The target was a sigma-70 family RNA polymerase sigma factor from an Acidimicrobiales bacterium.

Target sequence: MTTPDADEDDRLFAELYPALRRFAAVVAADDLDPDDLLQEAVVRTLRRGPLHRLDAPGPYLRTAMAHLAANHDRQRGRERRAHERIAASNDVGAPPAYPSDLDDLALLSSHDRAVLYLADVERLPLAEVARILGTSTTNARARASRARRRLARTLAQGADR

Starting binder sequence: MKNLTKKQKIGVELAMGAIQSDNPAHRKEVREDFEDFLKENPDLSESAKELIQEIIKQLKENE

This is the structural model for those sequences.
Amino acid sequence: MTTPDADEDDRLFAELYPALRRFAAVVAADDLDPDDLLQEAVVRTLRRGPLHRLDAPGPYLRTAMAHLAANHDRQRGRERRAHERIAASNDVGAPPAYPSDLDDLALLSSHDRAVLYLADVERLPLAEVARILGTSTTNARARASRARRRLARTLAQGADR
Amino acid sequence: MKNLTKKQKIGVELAMGAIQSDNPAHRKEVREDFEDFLKENPDLSESAKELIQEIIKQLKENE
């Protein structure tokens, strides 16, 4: 039996989906399916209540996705460090099979990607970017500037070929 | 262009958004950050400097 809340939420979500899916694709790490990220954000949000009763469901869901992606990045970091400890403790003379990704910074973190996408691609005002990311406008500006400089470094490294 | 990884495609999208902004105030912010990058990194190769300077030039021309 369909409820009125479910019907209204379905219509609202259909309107939000294209932008939310693009955001998910940008912030998800390589081993995180953007569809799973968006679905998890929606599921967590629905546990608190219907989407249509949120003041700003689009920004709210972006915030949820950014938190989930950052948590996923932290879990990847812990797993990488654990693998490095195992390799070191094995007393192996052979070099590691995996390249170091600490020195590359080849692509931006999930947080860097989120701030750049919101500020530079969606071109939201910094106050709105700050609200979505749960920080001050001053801090959002500083983070965007740092992320752009990391982007510039990536571009510069490509040019050194 | 062809056979890019997902991460590479996302990086290209972000670079294109930052470089090709149509908003004058936004382009100025981005230009200032790239100019600051050059000041912070005096040891860049000439080819890297030229690339970043061209990006800055394009940002200025559309402001």
């Amino acid at each position: 039996m369909t409820t009125p809340d479910a019907d209204e939420d379905d219509r609202l979500f259909a309107e939000l989906y294209p932008a939310l899916r693009r955001f998910a694709a940008v912030v998800a790490a390589d081993d995180l399916d953007p569809d799973d990220l968006l679905q998890e954000a929606v599921v967590r949000t629905l546990r608190r209540g219907p989407l249509h009763r949120l003041d700003a469901p689009g920004p709210y869901l972006r915030t949820a996705m950014a938190h989930l992606a950052a948590n996923h990045d932290r879990q990847r970091g812990r797993e990488r460090r654990a693998h490095e400890r195992i390799a070191a403790s094995n007393d192996v003379g052979a070099p590691p099979a995996y390249p170091s990704d600490l020195d590359d910074l080849a692509l931006l973190s999930s947080h860097d990607r989120a701030v750049l996408y919101l500020a530079d691609v969606e071109r939201l005002p910094l106050a709105e970017v700050a609200r979505i990311l749960g920080t001050s406008t001053t801090n959002a500006r500083a983070r965007a500037s740092r992320a752009r400089r990391r982007l510039a470094r990536t571009l510069a490294q490509g040019a050194d070929r | 262009m062809k056979n890019l990884t997902k991460k590479q495609k996302i990086g290209v999208e972000l670079a294109m958004g930052a470089i090709q902004s149509d908003n004058p105030a936004h382009r100025k912010e981005v230009r200032e950050d790239f100019e600051d990058f050059l000041k912070e990194n005096p040891d860049l190769s000439e080819s890297a400097k030229e690339l970043i300077q061209e990006i800055i030039k394009q940002l200025k021309e559309n402001e």

All structures were computer models, and the effects on binding were predicted from those modelled interfaces rather than measured.

## Variant 1: H26->Y + F34->Y

The binder mutations H26->Y + F34->Y were predicted to leave binding essentially unchanged. In the binder's loop, Y26 kept the histidine's hydrogen bond to target D120 and added one to R148, but no longer rested against R123. On helix 2, Y34 extended the phenylalanine's contact with target A152 to R148. Binder E29 lost its salt bridge to that arginine, so gains and losses may have cancelled. The starting design remained the parent sequence.

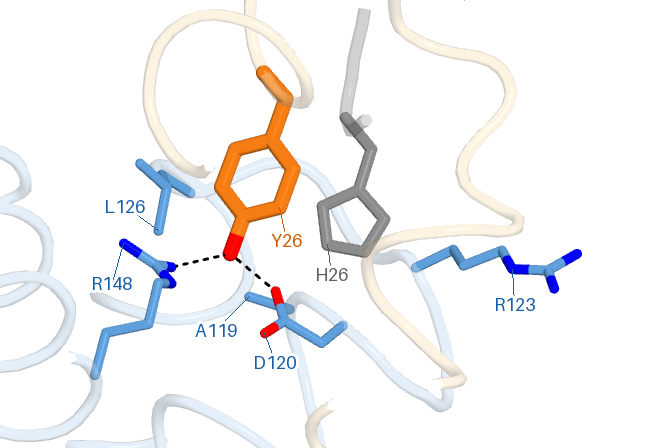
H26->Y is shown near target D120, R123 and R148, with the old side chain in gray, the new one in orange and target residues in blue. Throughout, dashed lines are the polar contacts of just the one model drawn; some don't hold up in repeat predictions, and the text doesn't count them.

## Variant 2: L14->Y + L51->W

L14->Y + L51->W was predicted to diminish binding sharply. In the parent sequence, L14 on helix 1 lay against target L116 and Y117, and L51 on helix 3 against target L155 and A159. The variant could not be placed reliably on the target. Bulky rings may have overfilled these hydrophobic sites, although the two effects could not be separated here. Neither mutation was kept.

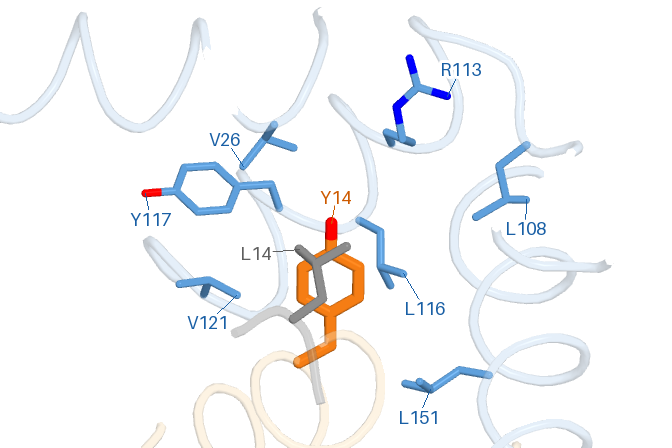
L14->Y is shown with target residues including R113, L116 and Y117.

## Variant 3: D33->A

Predicted binding was diminished by D33->A, which was discarded. The helix 2 aspartate had formed a hydrogen bond with target S145 and a salt bridge with R148, whereas alanine merely lay against R148. A new contact between binder L14 and target L151 apparently did not make up for removing the carboxylate.

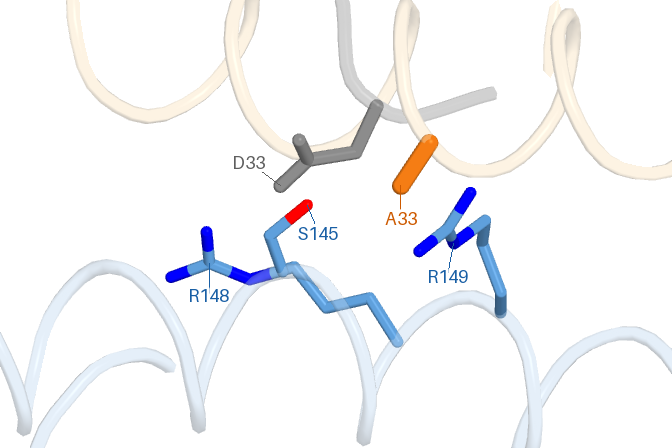
D33->A is shown beside target S145, R148 and R149.

## Variant 4: S21->E

S21->E, in the binder's loop, was predicted to diminish binding. Serine had only grazed target R123, and glutamate brushed A119 and R123 without forming a salt bridge. Binder N41 gained a hydrogen bond to target R153, but binder H26 lost its packing against target D120, and binder E29 its salt bridge to R148. The added charge may have unsettled the loop without finding a partner, and S21 was retained.

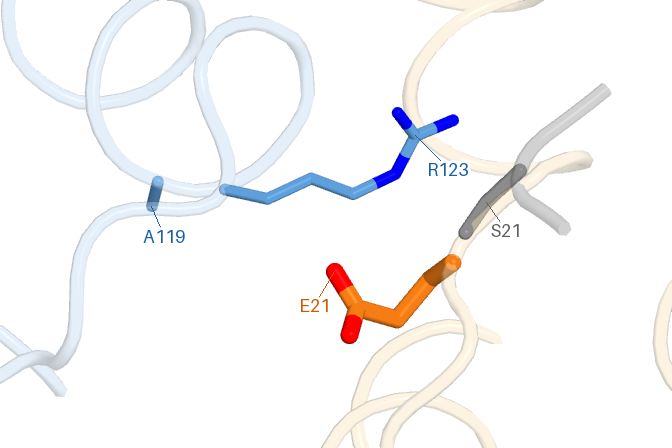
S21->E is shown near target A119 and R123.

## Variant 5: S47->V

No appreciable change in binding was predicted for S47->V. On helix 3, serine's hydrogen bond to the backbone of target A159 gave way to nonpolar contact with the same residue, and binder D36 lost its salt bridge to target R149. Either kind of contact with A159 seemed adequate for a small side chain. The parent sequence stayed as it was.

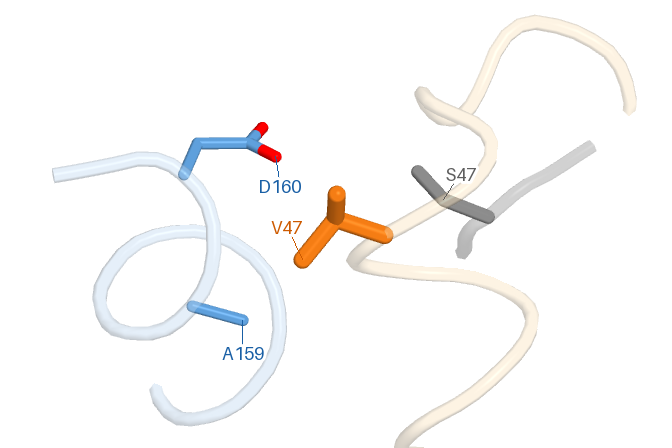
S47->V is shown beside target A159 and D160.

## Variant 6: L14->A + F37->Q + S47->L

Together, L14->A + F37->Q + S47->L were predicted to diminish binding severely. A14 still reached target L116 but no longer Y117. F37 on helix 2 had covered target A152, R153 and A156, while glutamine only skimmed R149, A152 and R153. L47 lost the hydrogen bond to target A159 and scarcely met that residue.

Binder K6 gained hydrogen bonds to the backbone of target A25 and A28, but binder A18 and E29 lost their contacts with target D120 and R148, respectively. Reduced hydrophobic burial was a plausible cause, though no single mutation could be blamed. The set was dropped.

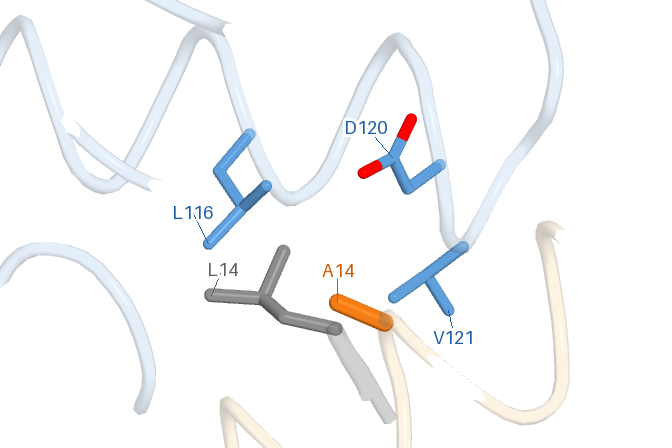
L14->A is shown near target L116, D120 and V121, with the old binder superimposed on the new pose.

## Variant 7: F37->Y + A48->T

With F37->Y + A48->T, predicted binding held about level. Y37 traded the phenylalanine's packing for contact with target R149 and a hydrogen bond to R153. On helix 3, A48 had faced target A156, whereas threonine lay against R153. Binder D33 took over the salt bridge to target R149 from binder D36, and binder E29 lost its bridge to R148. The region seemed able to accommodate these conservative mutations, but neither was adopted.

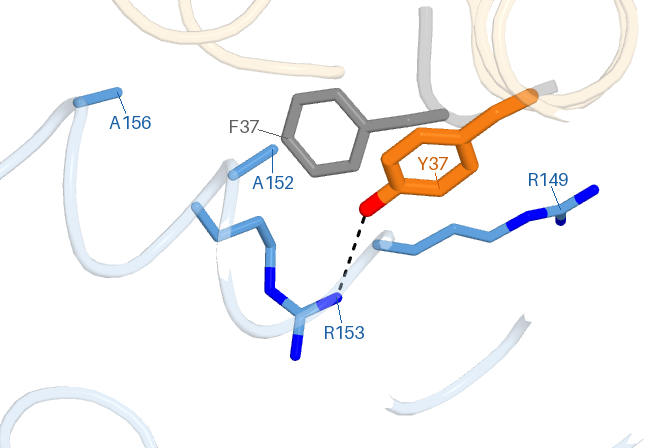
F37->Y is shown with target R149, A152, R153 and A156.

## Variant 8: I10->E + L14->S

I10->E + L14->S was predicted to diminish binding greatly and was rejected. These helix 1 positions had supplied hydrophobic contacts, I10 with target V26 and L14 with target L116 and Y117. The variant had no dependable binding orientation, probably because a charged and a small polar side chain suited this nonpolar surface poorly.

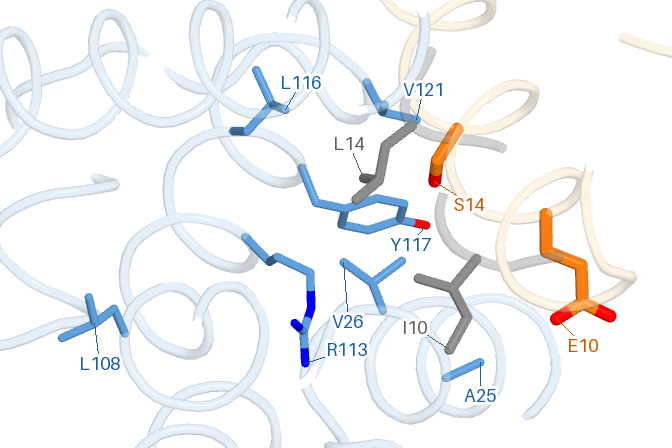
I10->E + L14->S is shown with target residues including V26, L116 and Y117.

## Variant 9: E29->A + A48->L

Binding was predicted to be much diminished by E29->A + A48->L, and the pair was set aside. E29 had formed a salt bridge with target R148, and A48 had sat against target A156. The new complex was too uncertain to interpret. Since variants 1 and 7 had lost that salt bridge at no net cost, crowding by leucine was the likelier explanation, although it was not tested alone.

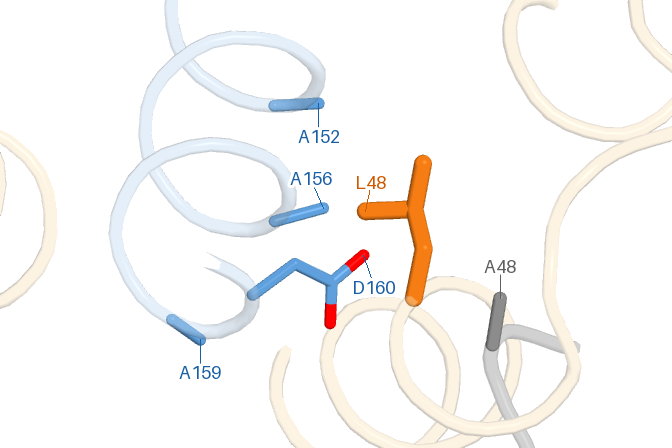
A48->L is shown near target A152, A156, A159 and D160.

## Variant 10: D33->E

The mutation D33->E was predicted to diminish binding drastically. Aspartate had engaged target S145 and R148, but with glutamate the binder found no well-defined placement. The charge was unchanged, suggesting that one extra methylene put the carboxylate where it did not fit. Together with the milder loss for alanine, this implied that both charge and length mattered. D33 stayed.

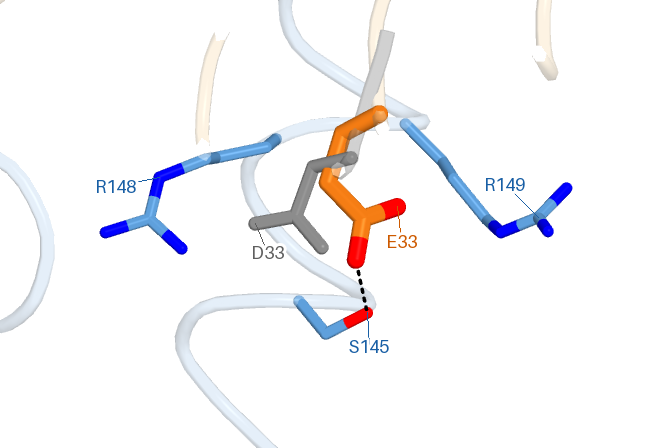
D33->E is shown beside target S145, R148 and R149.

## Variant 11: L51->W

On its own, L51->W was predicted to diminish binding and was not kept. Tryptophan met the same target residues as leucine, L155 and A159, so the contacts did not explain the loss, though the rigid ring may have fitted less well. The effect was smaller than in variant 2, suggesting that L14->Y had contributed there.

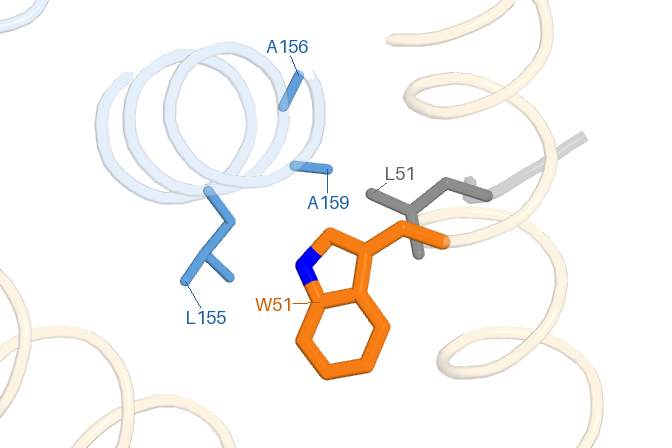
L51->W is shown with target L155, A156 and A159.

## Variant 12: H26->Y

H26->Y alone was predicted to diminish binding. As in variant 1, tyrosine hydrogen-bonded to target D120 and R148 and gave up the histidine's contact with R123, while binder E29 lost its salt bridge to R148. Here the ring also lay against R148. The neutral result of variant 1 suggested that F34->Y had offset this penalty. The parent sequence kept H26.

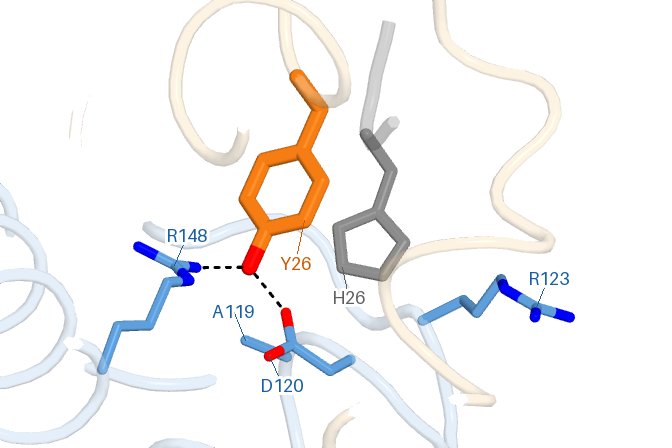
H26->Y is shown near target A119, D120, R123 and R148.

## Variant 13: K7->S

K7->S was predicted to boost binding. The helix 1 lysine had lain against target D30 and L107, with its positive charge close to target R76. Serine instead contacted target L105 and hydrogen-bonded to R113. Relief of charge repulsion and the new bond may have outweighed the loss of salt bridges from binder E29 and D36 to target R148 and R149. This variant became the parent sequence.

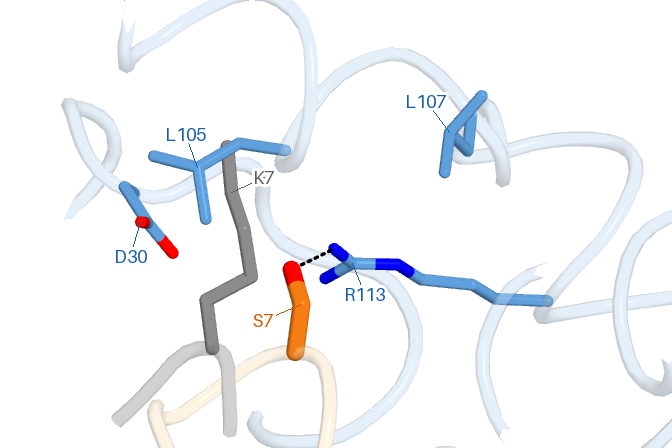
K7->S is shown with target D30, L105, L107 and R113.

## Variant 14: R27->H

Relative to the new parent sequence, R27->H was predicted to diminish binding. Neither side chain at this helix 2 position made a persistent contact with the target, and binder D36 even regained its salt bridge to target R149. The contacts therefore did not account for the result. The variant was discarded.

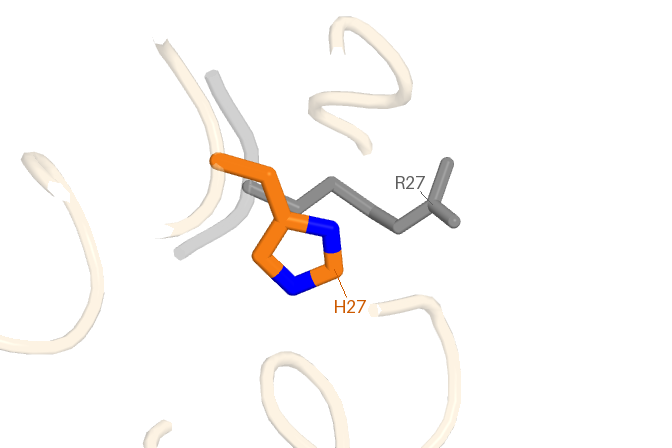
R27->H is shown with no target residue near enough to be drawn.

## Variant 15: G11->P + R27->H

The pair G11->P + R27->H was predicted to boost binding. Glycine on helix 1 had hardly reached target L151 and L155, whereas proline nestled against L108, T154 and L155. H27 lightly touched target R123.

Hydrogen bonds also shifted. The binder's S7 backbone engaged target D30, binder S21 reached the backbone of target V121, and binder A18 replaced G17 as a backbone partner of target R123. Binder H26 left target D120. Because R27->H alone had been unfavorable, the gain probably came from proline filling a hydrophobic space, despite its usual cost to a helix. Both mutations entered the parent sequence.

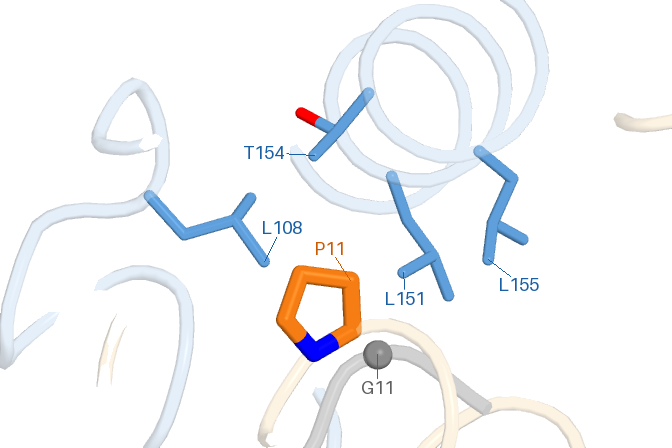
G11->P is shown with target L108, L151, T154 and L155.

## Variant 16: D33->Q + F37->N

D33->Q + F37->N was predicted to diminish binding markedly and was not carried forward. In the parent sequence, D33 hydrogen-bonded to target S145 and formed salt bridges with R148 and R149, while F37 covered target A152, R153 and A156. No trustworthy arrangement emerged for the variant. Neutral amides could presumably replace neither the charge nor the aromatic surface, though their individual effects were unresolved.

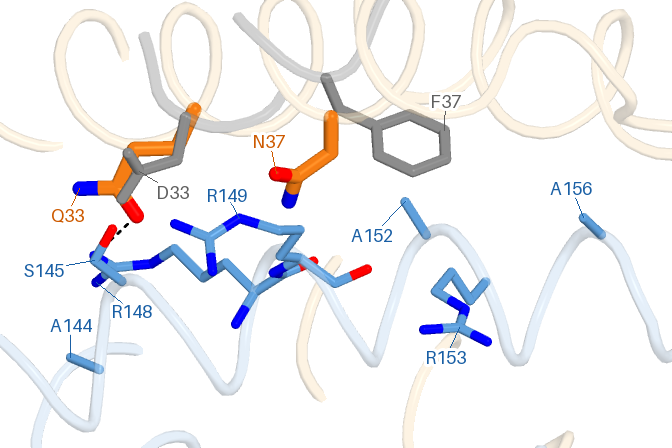
D33->Q + F37->N is shown with target residues including S145, R148, R149, A152, R153 and A156.

## Variant 17: K6->Q

K6->Q made little difference to predicted binding. The helix 1 lysine had hydrogen-bonded to the backbone of target A29 and rested against D30, whereas Q6 bonded to D30 through its own backbone. Binder L14 gained contact with target R113 as binder S7 lost its hydrogen bond to it. The exchanges appeared to balance, and K6 was retained.

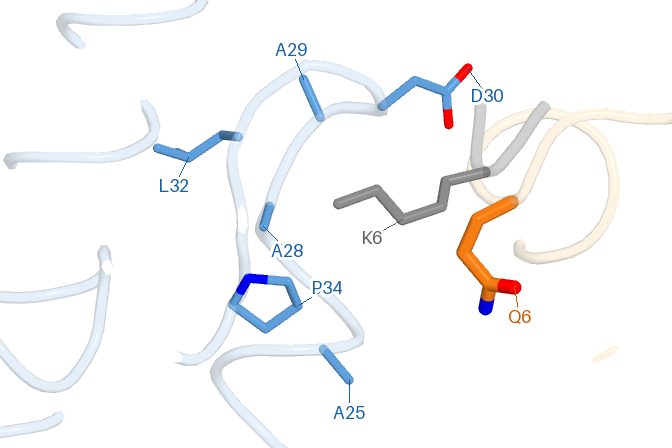
K6->Q is shown with target residues including A29, D30 and L32.

## Variant 18: I10->V + H26->R + Q58->K

In combination, I10->V + H26->R + Q58->K were predicted to boost binding. Valine kept the isoleucine's contact with target R113 but not V26. H26 had lain against target A119, R123, P125 and L126 and hydrogen-bonded to the L124 backbone. Arginine kept the L124 and L126 interactions and added a hydrogen bond to the A119 backbone, despite approaching the like charge of target R148. Position 58 on helix 3 had no lasting target contact before or after.

Binder L14 gained contact with target R113, while binder S7 lost its hydrogen bond there and binder A25 its packing against target R123. The added backbone bond may have helped, but no mutation was isolated. All three were kept.

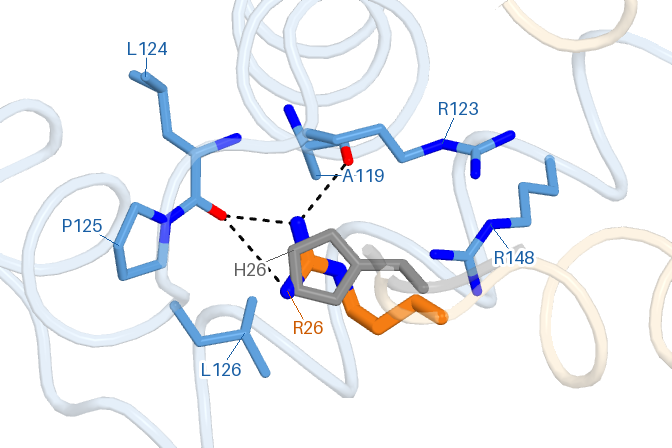
H26->R is shown with target residues including A119, L124, L126 and R148.

## Final design and target preferences

Variant 18 was the best design overall, carrying K7->S + I10->V + G11->P + H26->R + R27->H + Q58->K. Its interface was modelled with confidence, and the mutations together were predicted to boost binding greatly over the start.

Final binder sequence: MKNLTKSQKVPVELAMGAIQSDNPARHKEVREDFEDFLKENPDLSESAKELIQEIIKKLKENE

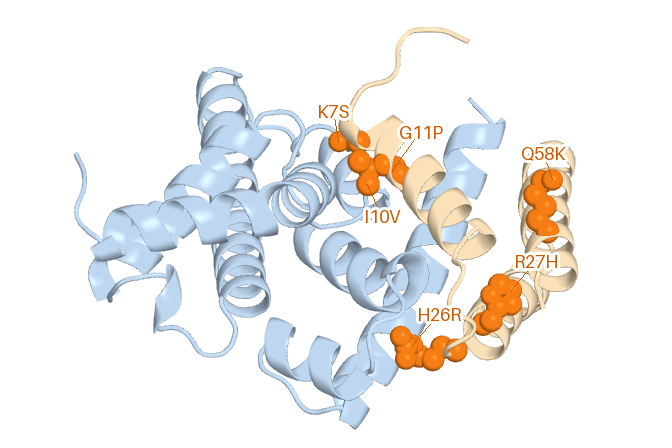
The final complex is shown with the target in pale blue, the binder in pale orange and side chains that differ from the start as orange spheres.

The predictions favored a closely fitted hydrophobic core. On binder helix 1, this meant leucine at 14 against target R113, L116 and Y117, proline at 11 against L108, T154 and L155, and an aliphatic residue at 10. On helices 2 and 3, it meant aromatic rings at 34 and 37, a small residue at 48 and leucine at 51, together covering the target helix from L151 to A159.

Among polar positions, the clearest preference was for aspartate at binder position 33, facing target S145, R148 and R149. Salt bridges from binder E29 and D36 appeared more expendable. Serine was favored over lysine at 7, and in the final model it bonded to target D30. The binder's loop gathered around target R123, with arginine at 26 reaching the neighboring target backbone. Positions 6 and 47 tolerated glutamine and valine, respectively.

The predictions argued against replacing D33, even with glutamate, and against E21, W51, or Y26 or H27 introduced alone. Combinations that replaced L14, put an amide at 37 or placed leucine at 48 were also strongly disfavored, although those mutations were never tested singly.